# Substitutions in a nanobody designed against a fungal glutaredoxin domain

The target is a glutaredoxin domain-containing protein from Spizellomycetales, and the sequence may cover only one domain of it. The site mixes acidic and basic side chains with small nonpolar patches and exposed backbone, spread across helices, loops and strands. A binder must cover the nonpolar surface while offering partners to the polar groups it takes out of water.

Target sequence: MAKPDNVVCEDGVCHIDFSKNKKAAASSSSQSDVSKQVEDAIAKHKVLIYSKTYCPYCDKAKALLKSKNVNYEIIELDTVKDGEKMHAHLKELSGQTTVPNIYINGKHIGGCSDLIELDQSGELDKLLQ

Starting nanobody (VHH): EVQLVESGGGLVQPGGSLRLSCAASGRTSSILSIGWFRQAPGKGRELVASILTMGTRTYYPDSVEGRFTISRDNAKRMVYLQMNSLRAEDTAVYYCAAGTSIRPDAPWDYWGQGTQVTVSS

Structure prediction before any mutation:
């Protein structure tokens, strides 16, 4: 698993380091277009995980949701087009800078520990019905 | 806890305008959406506008599209509903509501007391 230059992981939590310049890439979408894409994806999917491919807590959250036998969608911020702009909007929208960043039924669940707490209380199964 | 207080309701003639205000207070960190519902006598509550607190999405049903505009002022913790070209069928109690989902069709968690809007000549 490889880390992009602008991502920092601490204690199994990964986030974008906004202090680094991004290398020039192919043509990218405007921030307003990307913000709309993020909001549309959150509204569309029953379970949506914003993730990074190298993140251990992201893997743990994915495994938990996989065990529930539900459809869930993953967006890997380190591999998708405009992932940095997506991450910036997630921070603005939810206040959470870290991955995994989990939404269920359009509701901000939080990260891996939040998902585990919901599962342990039985509330996750209710949300997934 | 989140508290929502509506103001700005009243009596207005058909074709007129009103601006409703919703003051939000308390622990709003989990709130993703603010919306306006209305309830005419003998009818259920109908969502007429919603806005994300920190995002870009708004929602309007066809019955008010182009006539109602929702907006927010996060510094003042206010959400507004500008209602133009009012019709008799817009007569209702209008409620501000707050929710933890960005989906307009998800359950709404907090409600104001309501403000009466009456459209009559």
């Amino acid at each position: 698993m490889a880390k992009p230059d602008n991502v920092v992981c601490e204690d199994g939590v990964c986030h974008i380091d906004f202090s680094k310049n991004k290398k020039a890439a192919a043509s990218s979408s405007s921030q307003s277009d990307v913000s709309k894409q993020v909001e549309d994806a959150i509204a569309k999917h029953k379970v949506l995980i914003y993730s990074k491919t190298y993140c251990p807590y992201c893997d743990k959250a994915k495994a938990l949701l996989k065990s529930k036998n539900v459809n869930y969608e993953i967006i890997e911020l380190d591999t998708v087009k405009d992932g940095e702009k997506m991450h910036a909007h997630l921070k603005e929208l939810s206040g959470q800078t870290t991955v995994p960043n989990i939404y269920i039924n359009g509701k901000h669940i939080g990260g891996c520990s939040d998902l585990i707490e919901l599962d342990q209380s039985g509330e996750l199964d209710k949300l997934l019905q | 806890e989140v508290q929502l207080v509506e103001s700005g309701g009243g009596l207005v003639q058909p074709g007129g305008s009103l601006r409703l205000s919703c003051a939000a207070s308390g622990r709003t960190s989990s709130i993703l959406s603010i919306g306006w519902f209305r309830q005419a006598p003998g009818k259920g509550r109908e969502l007429v506008a919603s806005i994300l607190t920190m995002g870009t999405r708004t929602y309007y049903p066809d019955s008010v599209e182009g006539r109602f505009t929702i907006s927010r002022d996060n510094a003042k913790r206010m959400v507004y509903l500008q209602m133009n070209s009012l019709r008799a069928e817009d007569t209702a109690v209008y409620y501000c509501a707050a929710g933890t989902s960005i989906r307009p069709d998800a359950p709404w968690d907090y409600w104001g007391q309501g403000t009466q809007v009456t459209v009559s000549s």

Residues are numbered sequentially along each chain, without an antibody numbering scheme. All structures and outcomes are model predictions, untested by experiment. Each variant is made from, and compared with, the best design so far, called the current lead.

## 1. L52A and T56G

With L52A and T56G in CDR2, predicted affinity falls sharply. In the starting design, both residues lie against the target's helical E39, and T56 also hydrogen-bonds to it. The variant has no reliable binding pose. Trimming both side chains plausibly removes the support around this glutamate, though their roles are not separated.

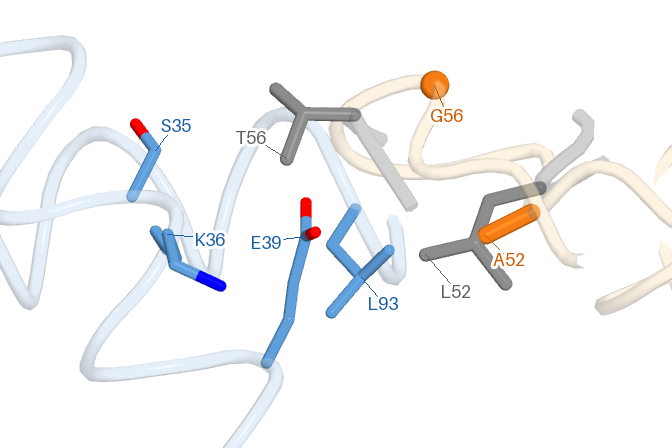
L52A and T56G overlaid on the earlier pose near target K36 and E39, with old side chains gray, new ones orange and target residues blue. Only one of the repeated predictions is pictured each time, with dashes for its possible hydrogen bonds; the text follows the consensus of the predictions, so the two can differ.

## 2. I102F and R103N

The CDR3 pair I102F and R103N is far inferior by the score. The lead's I102 nestles against target E39, I42 and A43 and makes a backbone-to-backbone hydrogen bond with G106, while its R103 bonds to the backbone of A43 and H45. The model cannot place the variant with confidence. Phenylalanine may be too bulky here, but asparagine's shorter reach could also contribute.

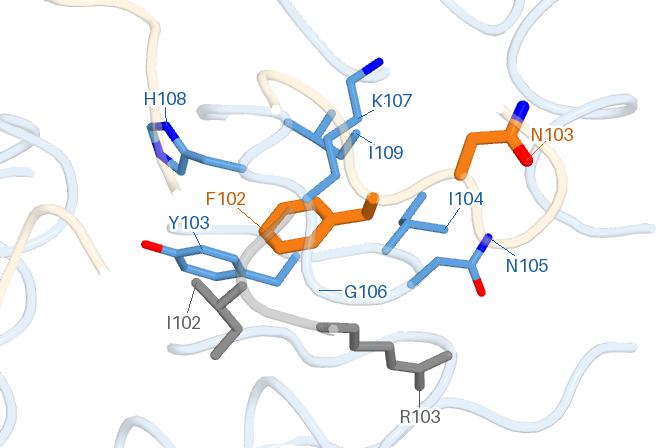
I102F and R103N overlaid on the earlier pose near target N105, G106 and K107.

## 3. T53N and M54A

T53N and M54A, in CDR2, raise predicted affinity. T53 has no consistent contact, whereas N53 hydrogen-bonds to the backbone of target L93. A54 touches both E92 and L93, where methionine meets only E92. Elsewhere, binder L32 reaches L93 and binder R57 gains a salt bridge to E39, although R57 stops packing there and the backbones of T56 and R57 lose their bonds to it.

A polar amide beside a small residue may let the loop settle against the L93 helix. The pair becomes part of the current lead.

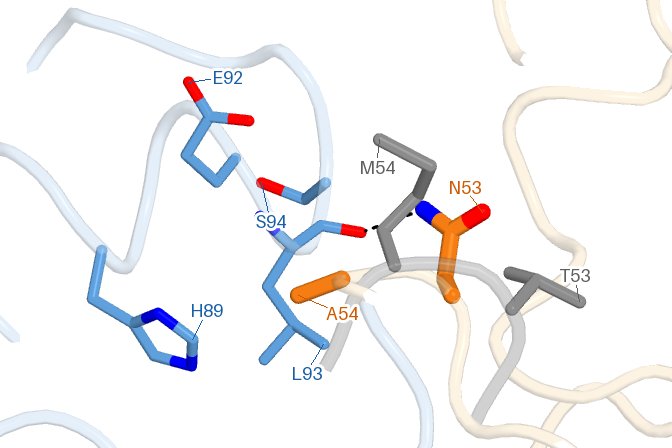
T53N and M54A near target E92, L93 and S94.

## 4. T56S and R57H

Predicted affinity is much lower with T56S and R57H in CDR2. The pose shifts, and serine keeps neither the hydrogen bond nor the packing that threonine has with target E39. Arginine's salt bridges to E39 and D40 give way to a histidine hydrogen bond with E39. Short and mostly neutral, histidine probably suits this acidic pair poorly, but T56S may share the cost.

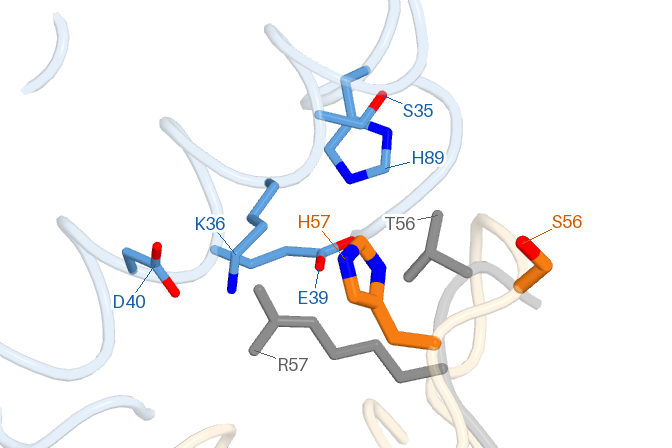
T56S and R57H near target K36, E39 and D40.

## 5. N53L and R103H

Combining N53L in CDR2 with R103H in CDR3 gives a variant far inferior by the score. In the lead, N53 and R103 bond to the target backbone at L93 and A43, respectively. Leucine's side chain cannot hydrogen-bond, and histidine lacks arginine's reach. No dependable pose emerges to show which matters more.

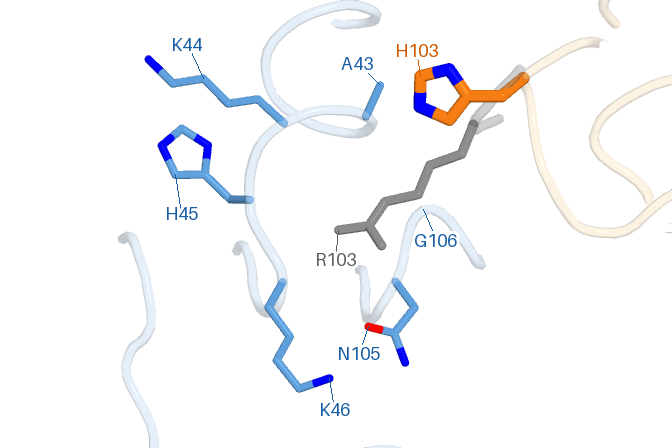
R103H overlaid on the earlier pose near target A43, H45 and N105.

## 6. S101G and I102Y

S101G and I102Y in CDR3 bring a steep fall in predicted affinity. The lead's S101 bonds to the backbone of target N105 and rests on K107, while I102 now touches L93 and G106 as well as E39, I42 and A43. The variant's placement is uncertain. Glycine removes a hydroxyl and may loosen the loop, and tyrosine may crowd the space that isoleucine fills.

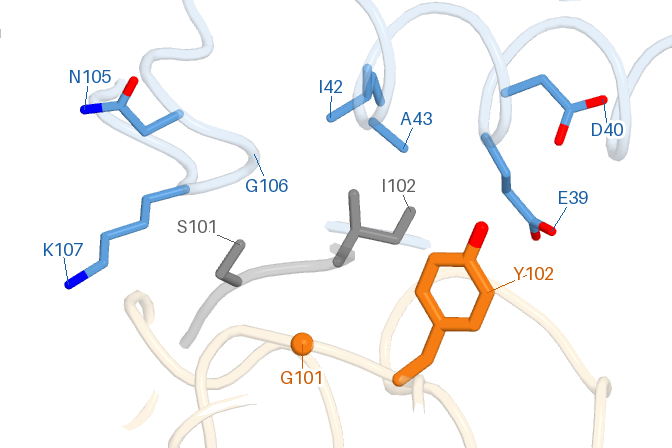
S101G and I102Y overlaid on the earlier pose near target I42, A43, G106 and K107.

## 7. S33R and I34M

The variant carrying S33R and I34M in CDR1 is superior by the score. Neither position touches the target consistently, before or after, so contacts do not explain the gain. An effect on loop shape is possible. Both substitutions are carried forward.

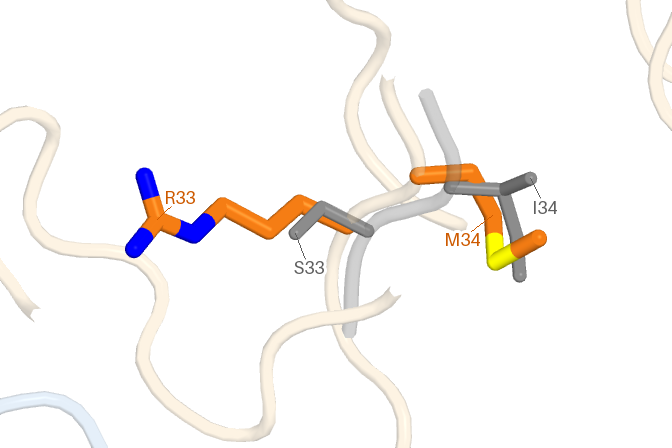
S33R and I34M, with no target residue close enough to draw.

## 8. T58I

Predicted affinity rises with T58I in CDR2. Neither threonine nor isoleucine makes a lasting target contact, but the neighboring R57 now packs against target E39, and binder L32 reaches target H108. Isoleucine may act indirectly by steadying the loop. This variant becomes the current lead.

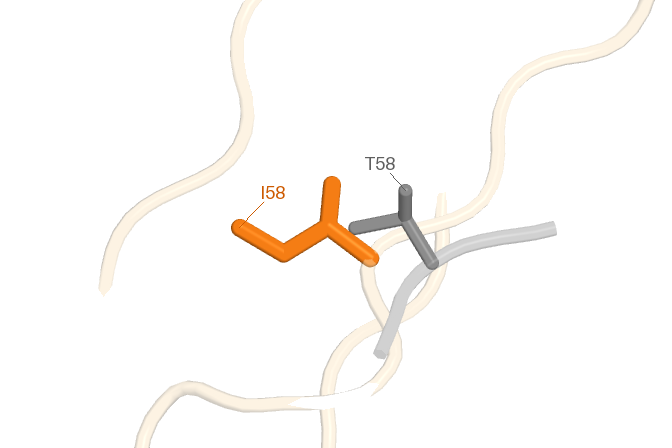
T58I, with no target residue near enough to be shown.

## 9. N53Y

N53Y in CDR2 lowers predicted affinity greatly. Asparagine both packs against target L93 and bonds to its backbone, whereas tyrosine only grazes it. Binder A54 also loses E92 and L93, and L32 loses H108. The large ring appears unable to reproduce the compact amide's fit and may hold the loop away from the helix.

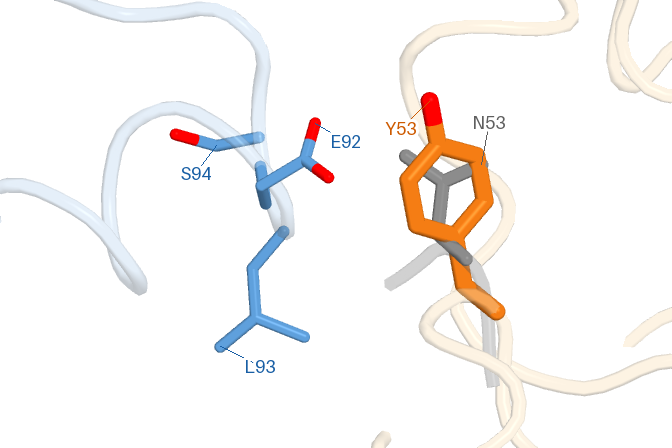
N53Y near target E92, L93 and S94.

## 10. N53G and A54S

With N53G and A54S in CDR2, predicted affinity is lower. Glycine gives up the bond to target L93 and only brushes L93 and E39. S54 hydrogen-bonds to E39 through side chain and backbone, replacing alanine's packing on E92 and L93. Binder T56 gains contact with K36, but L52 and R57 no longer pack on E39, and L32 leaves H108. The new bonds apparently do not repay these losses.

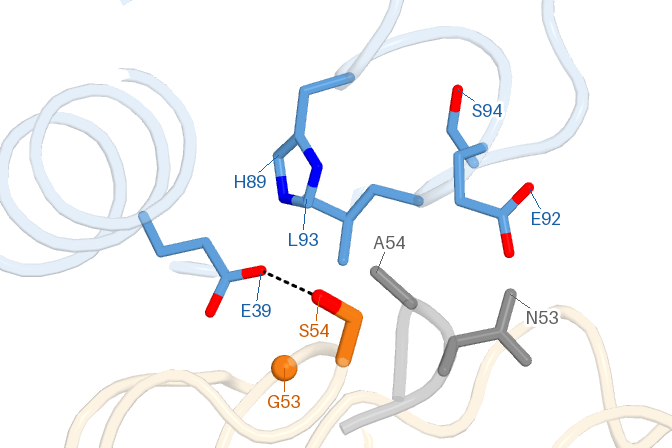
N53G and A54S near target E39, E92 and L93.

## 11. N53M and I102L

N53M in CDR2, together with I102L in CDR3, is inferior by the score. Methionine has none of asparagine's steady contact with target L93. Leucine keeps the backbone bond to G106 and touches E39 and I42, but loses packing on A43, L93 and G106. Binder R57 gains K36, while A54 loses E92 and L93 and L32 loses H108. Isoleucine's branching may fit better, although N53M could account for the decline.

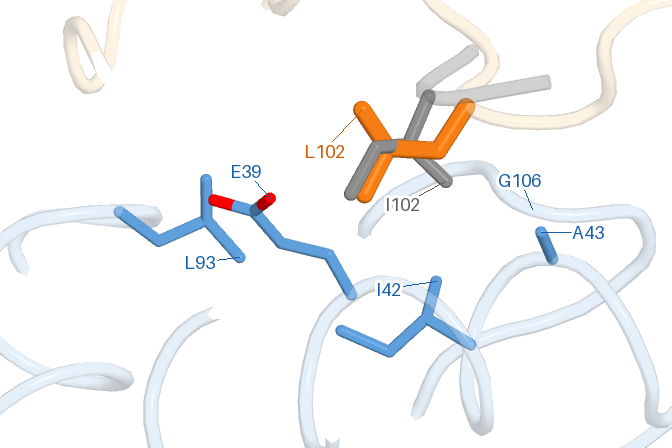
I102L near target E39, I42, A43, L93 and G106.

## 12. L32M

L32M in CDR1 leaves predicted affinity essentially unchanged. Leucine lies against target L93, S94 and H108, and methionine retains L93 and H108. Either nonpolar side chain seems adequate for this patch. The current lead keeps L32.

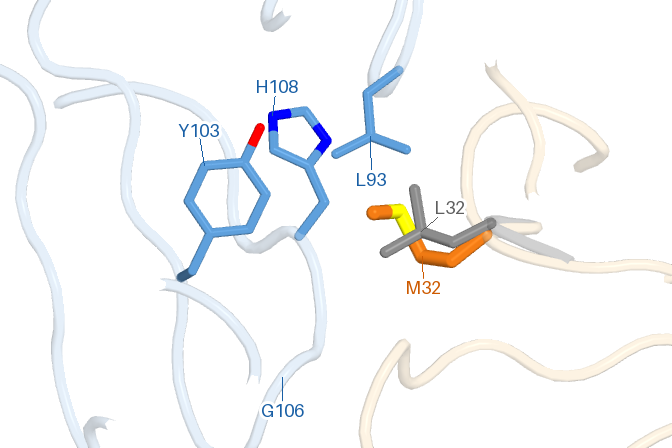
L32M near target L93 and H108, with the old binder overlaid on the new pose.

## 13. R103A

After R103A in CDR3, predicted affinity is about the same. Arginine bonds to the backbone of target A43 and H45 and packs on A43 and N105, while alanine only skims A43, N105 and G106. Binder P104 gains contact with A43, and I102 loses L93 and G106. The lead keeps R103, but it seems dispensable. This points toward I102F and N53L as the costly substitutions in variants 2 and 5, though asparagine or histidine at 103 could carry its own penalty.

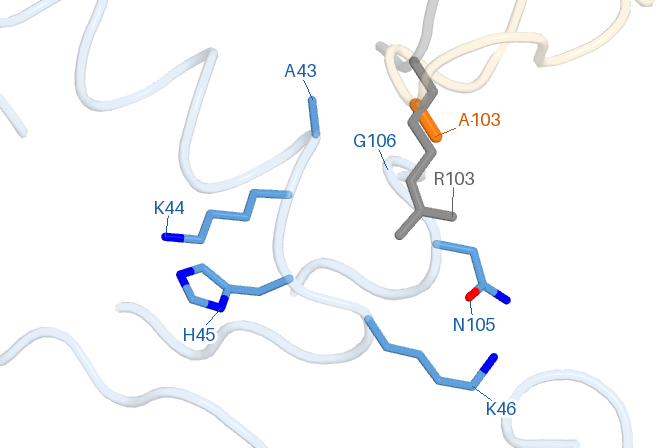
R103A near target A43, H45 and N105.

## 14. L52F and N53S

Predicted affinity falls with L52F and N53S in CDR2. Phenylalanine, like leucine, rests on target E39. Serine preserves the bond to the L93 backbone but not the packing, and binder L32 loses H108. Keeping that bond is evidently not enough; either serine's smaller size or the added ring may disturb the fit.

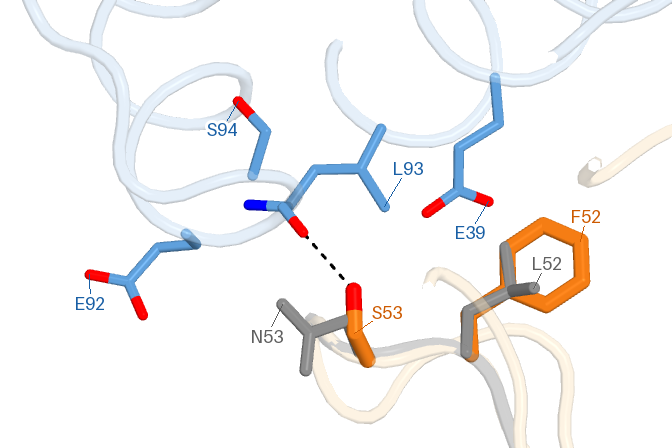
L52F and N53S near target E39, E92 and L93.

## 15. T56S and R57Y

T56S and R57Y in CDR2 make the design much inferior by the score. Serine retains threonine's hydrogen bond to target E39. Tyrosine bonds to K36 and D40, but the salt bridges to E39 and D40 disappear, the pose moves, and binder I102 loses L93. Arginine's charge seems to outweigh any repulsion from nearby K36, although T56S again prevents a clean attribution.

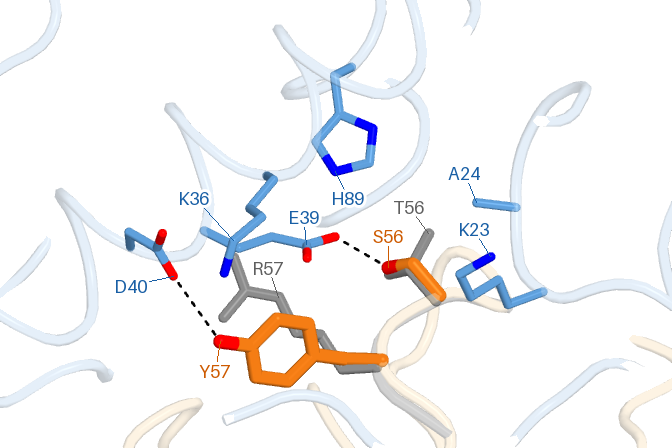
T56S and R57Y near target K36, E39 and D40, with the old binder overlaid on the new pose.

## 16. N53E

N53E in CDR2 gives far lower predicted affinity. The lead's asparagine bonds to the backbone of target L93, whereas the variant yields no trustworthy pose. A charged glutamate cannot donate a hydrogen bond to a backbone carbonyl, and target E92 may repel it.

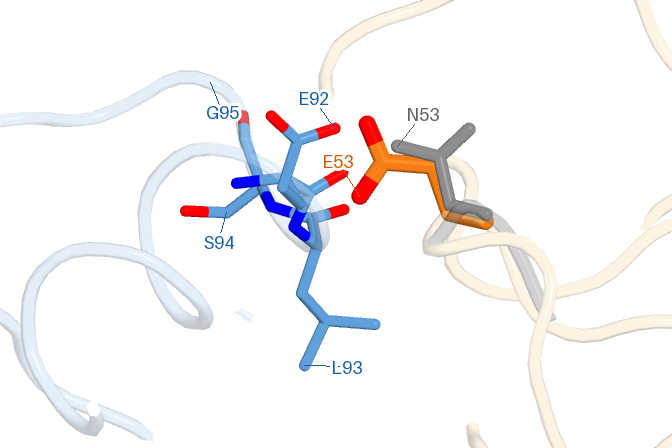
N53E overlaid on the earlier pose near target E92, L93 and S94.

## The final design and what the target favors

The best design is variant 8, which carries S33R, I34M, T53N, M54A and T58I. Its predicted affinity is far higher than that of the starting nanobody, and its interface is modelled with confidence.

Final sequence: EVQLVESGGGLVQPGGSLRLSCAASGRTSSILRMGWFRQAPGKGRELVASILNAGTRIYYPDSVEGRFTISRDNAKRMVYLQMNSLRAEDTAVYYCAAGTSIRPDAPWDYWGQGTQVTVSS

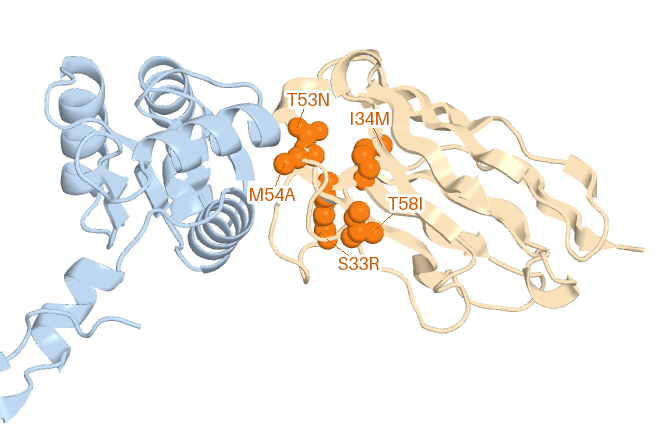
The final complex, with the target pale blue, the binder pale orange and side chains that differ from the start as orange spheres.

The predictions favor a compact, neutral hydrogen-bond donor at binder position 53, with asparagine engaging target L93 beside a small A54. The target's acidic E39 and D40 appear to suit a long, positive R57, with L52 and T56 also meeting E39. In CDR3, the branched I102 covers target I42 and A43 and pairs with the G106 backbone, while S101 bonds to the N105 backbone. Position 32 accepts leucine or methionine against target L93 and H108, and position 103 tolerates alanine. Substitutions without direct contact, at 58 and jointly at 33 and 34, are also favored.

The clearest things to avoid are tyrosine and glutamate at 53, each tested alone. On the weaker evidence of paired substitutions, the predictions also disfavor aromatic rings at 102, removing the charge at 57, and shrinking 52 and 56 together.